Interviewer: How does a nanobody grip a surface where aromatic rings lie among charges of both signs? That is the problem at this site on a bacterial HTH asnC-type domain-containing protein.

The target sequence is: MDIFDARLLNALQSRARATAEELSALVGLSPDACRKRVARLRASGLIEAEIAILDPARAGRGLMLIVEVTLQNERKRDLDRFKSAMQAAPEVMQCYYVTGNADFILMISARDMAEYEAFTRRHFFAEDNVLRFRTSAVMDRVKTGFAIPVEGD

The starting nanobody is: EVQLVESGGGLVKPGGSLRLSCAASGRTSIIDTMAWFRQAPGKEREFVSAIDVFGLTRYADSVKGRFTISRDNAKNSLYLQMNSLRAEDTAVYYCAASDYNVKRGTADDYDYWGQGTLVTVSS

Backbone model:
Amino acid sequence: MDIFDARLLNALQSRARATAEELSALVGLSPDACRKRVARLRASGLIEAEIAILDPARAGRGLMLIVEVTLQNERKRDLDRFKSAMQAAPEVMQCYYVTGNADFILMISARDMAEYEAFTRRHFFAEDNVLRFRTSAVMDRVKTGFAIPVEGD
Amino acid sequence: EVQLVESGGGLVKPGGSLRLSCAASGRTSIIDTMAWFRQAPGKEREFVSAIDVFGLTRYADSVKGRFTISRDNAKNSLYLQMNSLRAEDTAVYYCAASDYNVKRGTADDYDYWGQGTLVTVSS
Repeated sequence: MDIFDARLLNALQSRARATAEELSALVGLSPDACRKRVARLRASGLIEAEIAILDPARAGRGLMLIVEVTLQNERKRDLDRFKSAMQAAPEVMQCYYVTGNADFILMISARDMAEYEAFTRRHFFAEDNVLRFRTSAVMDRVKTGFAIPVEGD
Repeated sequence: EVQLVESGGGLVKPGGSLRLSCAASGRTSIIDTMAWFRQAPGKEREFVSAIDVFGLTRYADSVKGRFTISRDNAKNSLYLQMNSLRAEDTAVYYCAASDYNVKRGTADDYDYWGQGTLVTVSS
């Protein structure tokens, strides 16, 4: 990956709908060179997805929660069951299997605490293999983007 | 760091009532589950009751229907209303807290403990 690919990737991470002409102005390549490079970067799979990012409060789901979960049993089938349940749950924005004291870290959106409580009943209290969990309510979304800084070789 | 201080222990006759209080101070915003444990002389510390941040309560079978746990988050206080007291309820009662929802949990699941308050049920 050269410096122009890195510049294009950094630009696209904040302006995904930038035109080839706008990218040309930002990175110092012709519009056609930008189109070709972006097409190659998309085809390679380096650009994993292009999605809309919503304002949670305006979408009516402004209660954001970070949840640490510890399982009693960590056999492959137990892990796979929990992973599948989290993948299917619309309240779960992100679910990470992690090292450390907790097994999973979740990012959850909810309308209010009543909705979150119902979620915990379905997924944590109803599941014997969930040993414990810790809930942190997000007070301020200081930085929440997906940007990965990219440098050319 | 969380500090817990129990109060309200004392001497009471069988069939009587007593209300225990526990005041939490320090980093109280991290507390999820609060609980009462008790330890009678010569016995292991045993679970009495727990209440989580949602208000979901749990009781040991031996106290169910007689004891009521409650919590005042604004005052950072935990309460245990003990009714129909029996001689076997005589124990030192401990307030405990965890920053995890431990469901019911065991004593090992609680990180913060008070010093205890003595309850004696005697004629």

Designer: It has to accommodate a helical face, neighbouring strands and the loop between them. Every structure and outcome here is a computed prediction, with no experimental test behind it. Numbering runs sequentially along each chain, without an antibody scheme.

Interviewer: What does F54→L do in the binder's CDR2?

Designer: It ranks worse than the parent, meaning the best design so far. F54 lies against the target's helical residues M113, Y116, E117 and T120. Leucine reaches only M113 and Y116, and binder Y100 also loses target F133. The smaller side chain probably covers this patch less well.

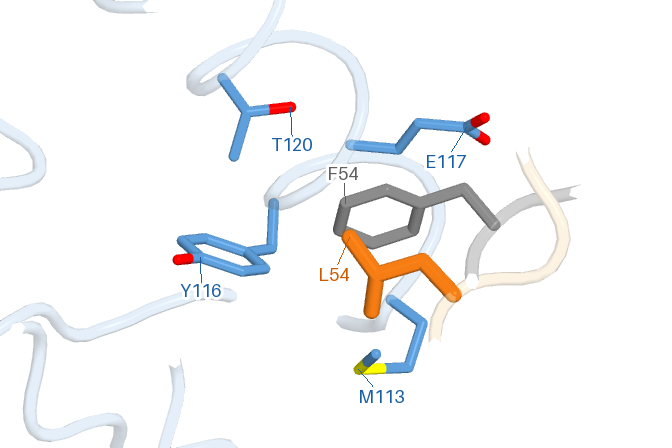
F54→L beside target M113, Y116, E117 and T120, with the old side chain gray, the new one orange and target residues blue. Dashes in these pictures mark polar contacts in a single prediction; the text counts only contacts that most of the models share.

Interviewer: And L56→E, in the same loop?

Designer: Predicted affinity is lower. Leucine rests on target F125, whereas glutamate leaves that ring to form a salt bridge with target R121, close to the target's negative E117. Lost nonpolar contact and repulsion may together outweigh the new bridge.

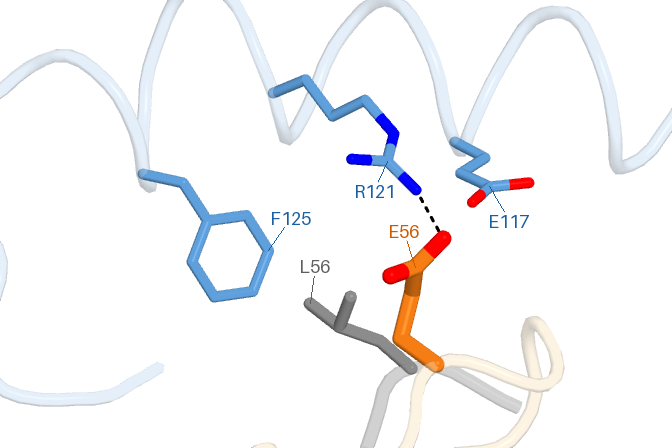
L56→E with target E117, R121 and F125.

Interviewer: What about D99→P in CDR3?

Designer: It ranks about level with the parent, which is kept. Aspartate lies against target R134 and forms a salt bridge with it, while proline hardly reaches it. That suggests the bridge is dispensable, or that proline's rigidity compensates.

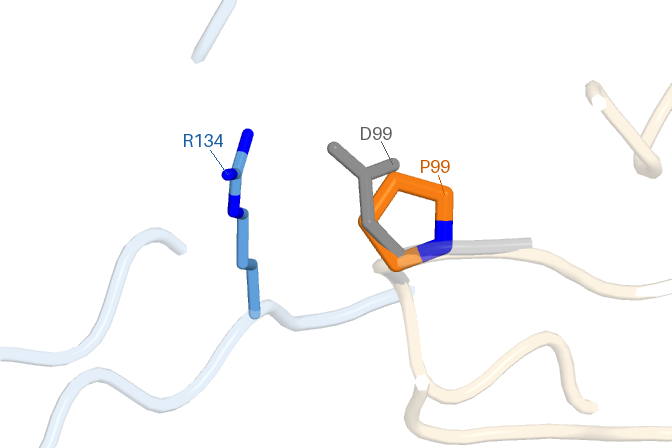
D99→P with target R134.

Interviewer: How does D99→L compare?

Designer: This design scores below the parent. Leucine also gives up the salt bridge and only grazes target R134, so the contacts don't explain why it fares differently from proline.

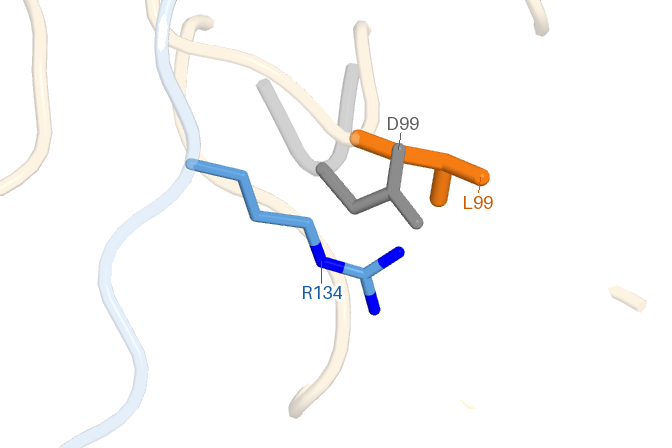
D99→L with target R134.

Interviewer: Further along CDR3, what happens with K103→F?

Designer: The predicted effect is negative. Lysine donates hydrogen bonds to the backbone of target F124, E127 and V130, where the helix gives way to a loop, and leans on F125. Phenylalanine keeps the F125 contact, but its ring has no donor for those carbonyl oxygens, which likely accounts for the cost.

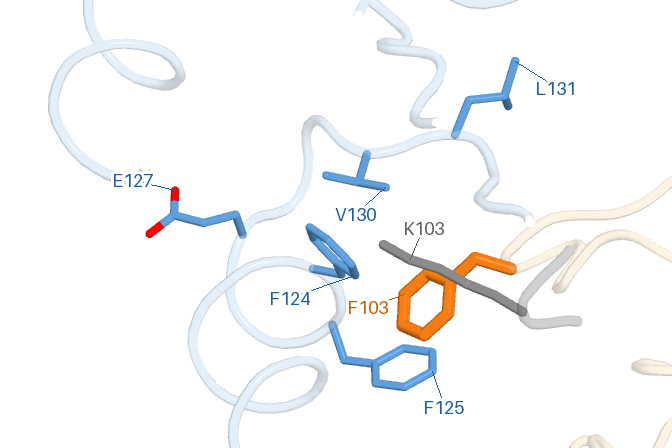
K103→F with target F124, F125, E127 and V130.

Interviewer: Suppose F54→L/N101→D changes both loops together?

Designer: It ranks far worse, and no reliable bound arrangement emerges. In the parent, binder N101 touches target F125 and F133 and makes a backbone-to-backbone hydrogen bond with F133. Leucine at 54 is less damaging alone, so aspartate appears to add to the harm, perhaps by placing a charge against aromatic rings.

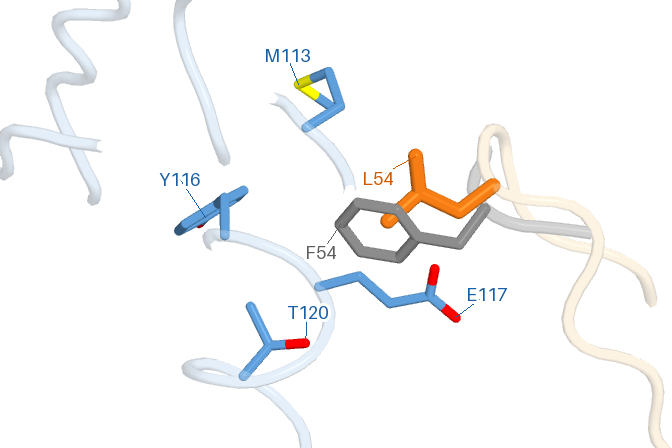
F54→L from the double substitution, laid onto the parent's pose, with target M113, Y116, E117 and T120.

Interviewer: What does Y100→R do in CDR3?

Designer: It lowers predicted affinity. Tyrosine lies along the target strand at R132, F133 and R134. Arginine keeps contact with both arginines but loses F133 and brings positive charge near R132, both plausible penalties. Elsewhere, binder D109 gains a salt bridge to target R132, and binder F54 loses target T120.

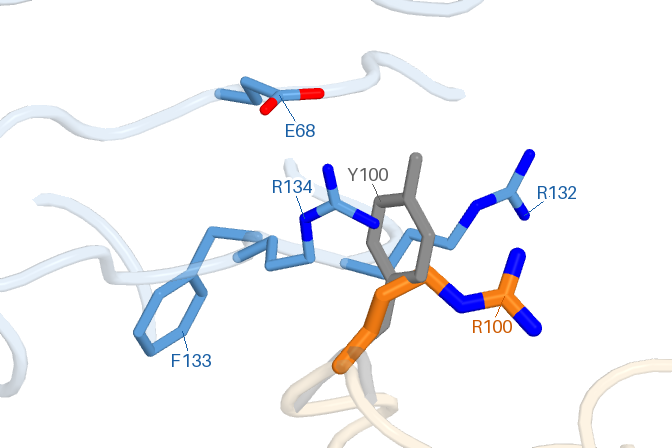
Y100→R with target E68, R132, F133 and R134.

Interviewer: And Y100→W?

Designer: That ranks better and becomes the parent. Tryptophan retains the contacts with target R132, F133 and R134 and extends to E68, another strand residue. Its larger ring system probably covers more of this surface, and flat aromatic faces generally sit well against arginine.

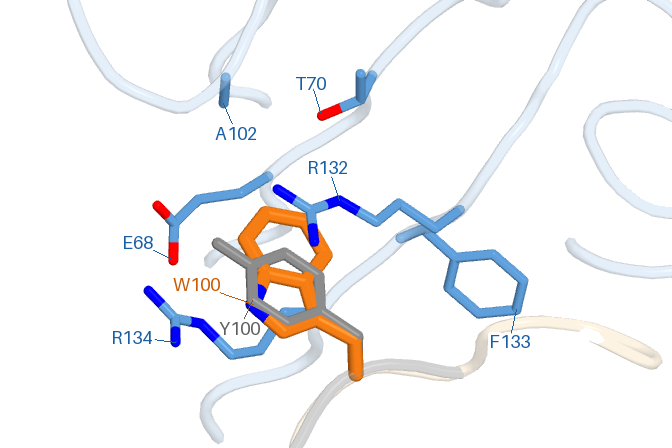
Y100→W with target E68, R132, F133 and R134.

Interviewer: With W100 in place, what comes of F54→R?

Designer: The design scores far below the parent. There, phenylalanine contacts target Y116, E117 and T120. Arginine keeps only E117 and sits near the target's positive R121, so lost packing and repulsion are likely causes. New contacts from binder K103 to target F124 and L131, and from binder R104 to the backbone of target D128, do not make up for it.

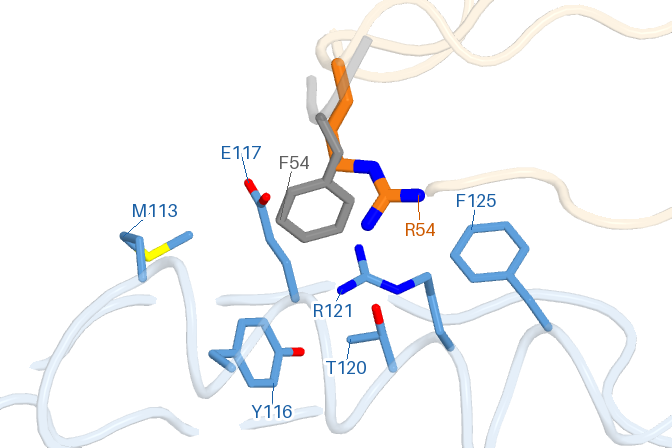
F54→R with target Y116, E117, T120 and R121.

Interviewer: How about D99→F/W100→Y?

Designer: Predicted affinity is lower. F99 trades the salt bridge for a backbone hydrogen bond to target R134 and still lies against it, while Y100 lacks tryptophan's contacts with target E68 and F133. The backbone of binder I30 also bonds to R134, and binder N101 loses target F125. Undoing the tryptophan may explain the drop, so phenylalanine's own effect is unclear.

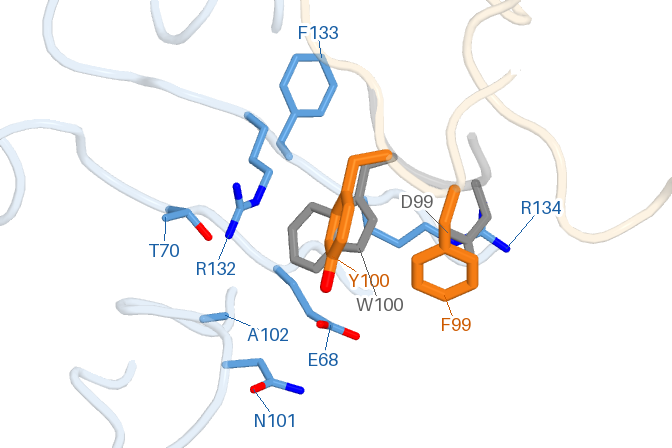
D99→F/W100→Y with target E68, R132, F133 and R134.

Interviewer: What is the effect of K103→Q?

Designer: It is predicted to be negative. Glutamine makes a backbone-to-backbone hydrogen bond with target L131, but lysine's bonds to F124, E127 and V130 vanish, along with its F125 contact. Binder F54 also loses target T120, and binder N101 loses target F125. Taken with phenylalanine, this suggests that the carbonyl cluster prefers a long, positively charged donor.

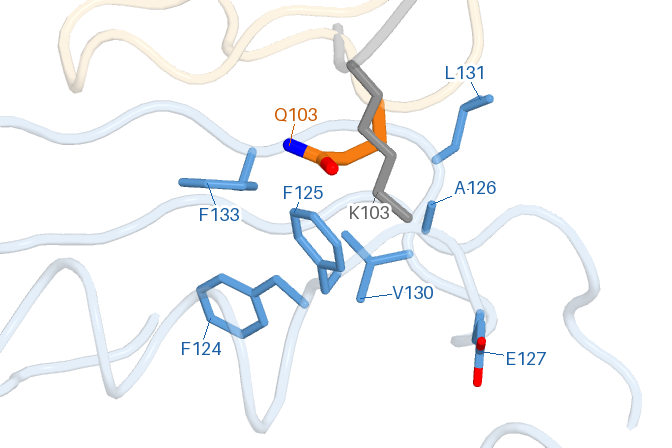
K103→Q with target F124, F125, E127, V130 and L131.

Interviewer: And D99→S/W100→Y?

Designer: The pair ranks worse. Serine replaces the salt bridge to target R134 with a hydrogen bond. Tyrosine touches target R132, F133 and R134 but falls short of E68. Again the tryptophan is gone, so serine cannot be judged separately.

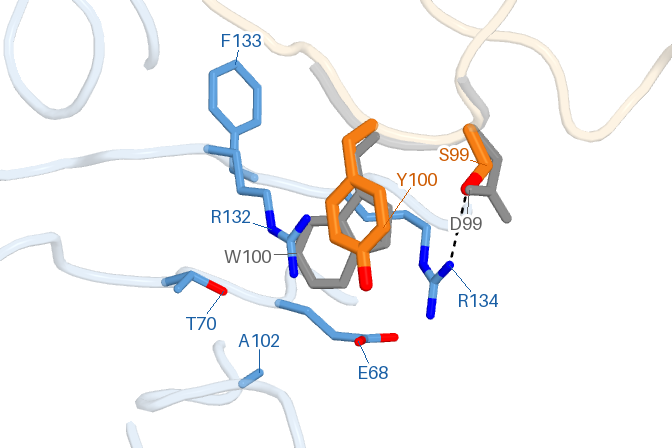
D99→S/W100→Y with target E68, R132, F133 and R134.

Interviewer: Back in CDR2, what about F54→R/R58→W?

Designer: Predicted affinity is much lower. Binder R54 touches target E117 and F125 and hydrogen-bonds to T120, but loses Y116 and lies near R121. Binder W58 settles against target F125, which the old arginine only brushes, while binder D99 loses its packing against target R134. Arginine at 54 is very costly alone, so it is the likelier cause.

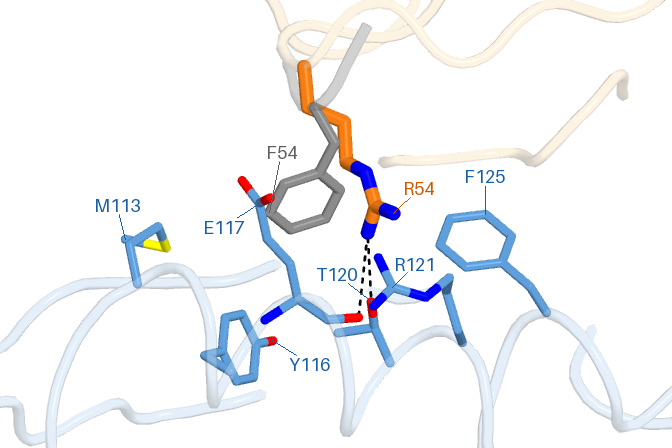
F54→R from the double substitution, with target Y116, E117, T120, R121 and F125.

Interviewer: How does D99→P fare next to W100?

Designer: The ranking is essentially unchanged, and aspartate stays. Proline now rests against target R134, without a salt bridge. In both backgrounds, then, that charge pair appears replaceable.

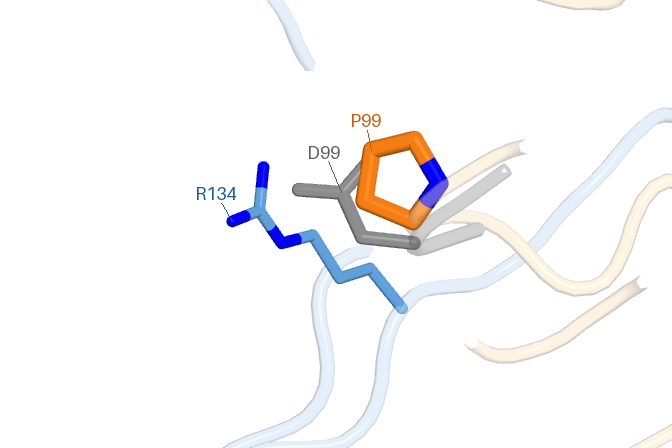
D99→P beside target R134.

Interviewer: And V102→P, also in CDR3?

Designer: The predicted effect is strongly negative. Valine and proline both merely skim target L131 and R132, so local contacts don't explain it. CDR2 shifts, however: binder F54 leaves target Y116, E117 and T120 for T135 and A137, and binder L56 meets target E117. Proline may reshape the CDR3 backbone enough to change how the nanobody sits.

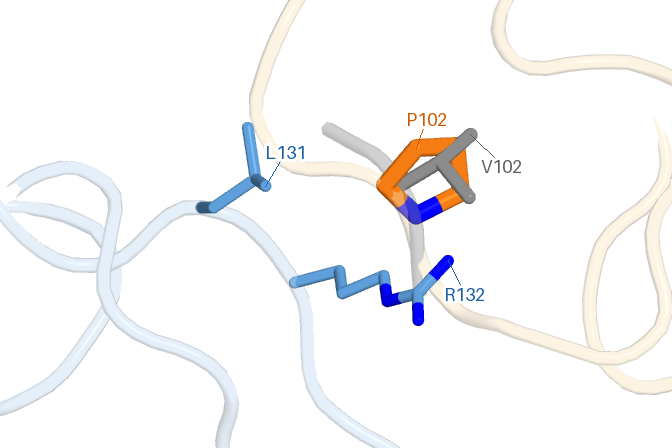
V102→P with target L131 and R132.

Interviewer: What happens with D32→Q/L56→R, in CDR1 and CDR2?

Designer: It scores above the parent and is carried forward. D32 has no stable target contact, whereas glutamine lies against target R134 and hydrogen-bonds to the backbone of T135. R56 keeps leucine's contact with target F125 and adds a salt bridge to E117 and a hydrogen bond to T120, despite nearby R121. Binder F54 also gains target F133. Unlike glutamate, arginine seems to add polar partners while preserving the packing, but neither substitution is isolated, so the credit belongs to the pair.

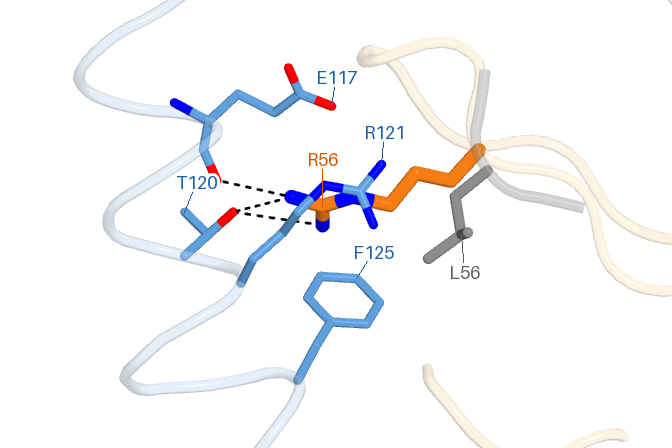
L56→R from the double substitution, with target E117, T120, R121 and F125.

Interviewer: Which design is best overall?

Designer: The one carrying D32→Q/L56→R/Y100→W. It ranks better than the start, and its interface is predicted with moderate confidence.

Its sequence is: EVQLVESGGGLVKPGGSLRLSCAASGRTSIIQTMAWFRQAPGKEREFVSAIDVFGRTRYADSVKGRFTISRDNAKNSLYLQMNSLRAEDTAVYYCAASDWNVKRGTADDYDYWGQGTLVTVSS

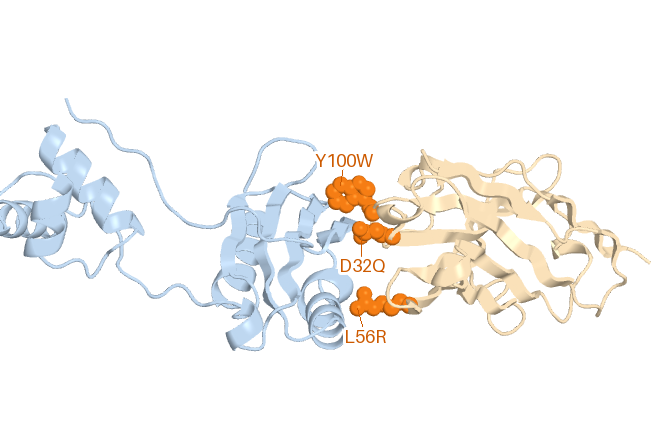
The final complex, with the target pale blue, the binder pale orange and the side chains of D32→Q/L56→R/Y100→W as orange spheres.

Interviewer: So what does this target want from a binder?

Designer: The predictions favor aromatic anchors on the binder, with F54 on the target's helical face and W100 across its strand residues. They also favor K103 to meet the backbone carbonyls past the helix and, less certainly, a neutral N101 beside target F133. Binder Q32 and R56 are favored together, as long polar side chains that both pack and hydrogen-bond.

Binder position 99 accepts aspartate or proline, though leucine ranks worse. The predictions argue against leucine or arginine at 54, glutamate at 56, arginine at 100, proline at 102, and phenylalanine or glutamine at 103. On this mixed surface, a charged substitution has to be weighed against all its neighbours and against the packing it replaces.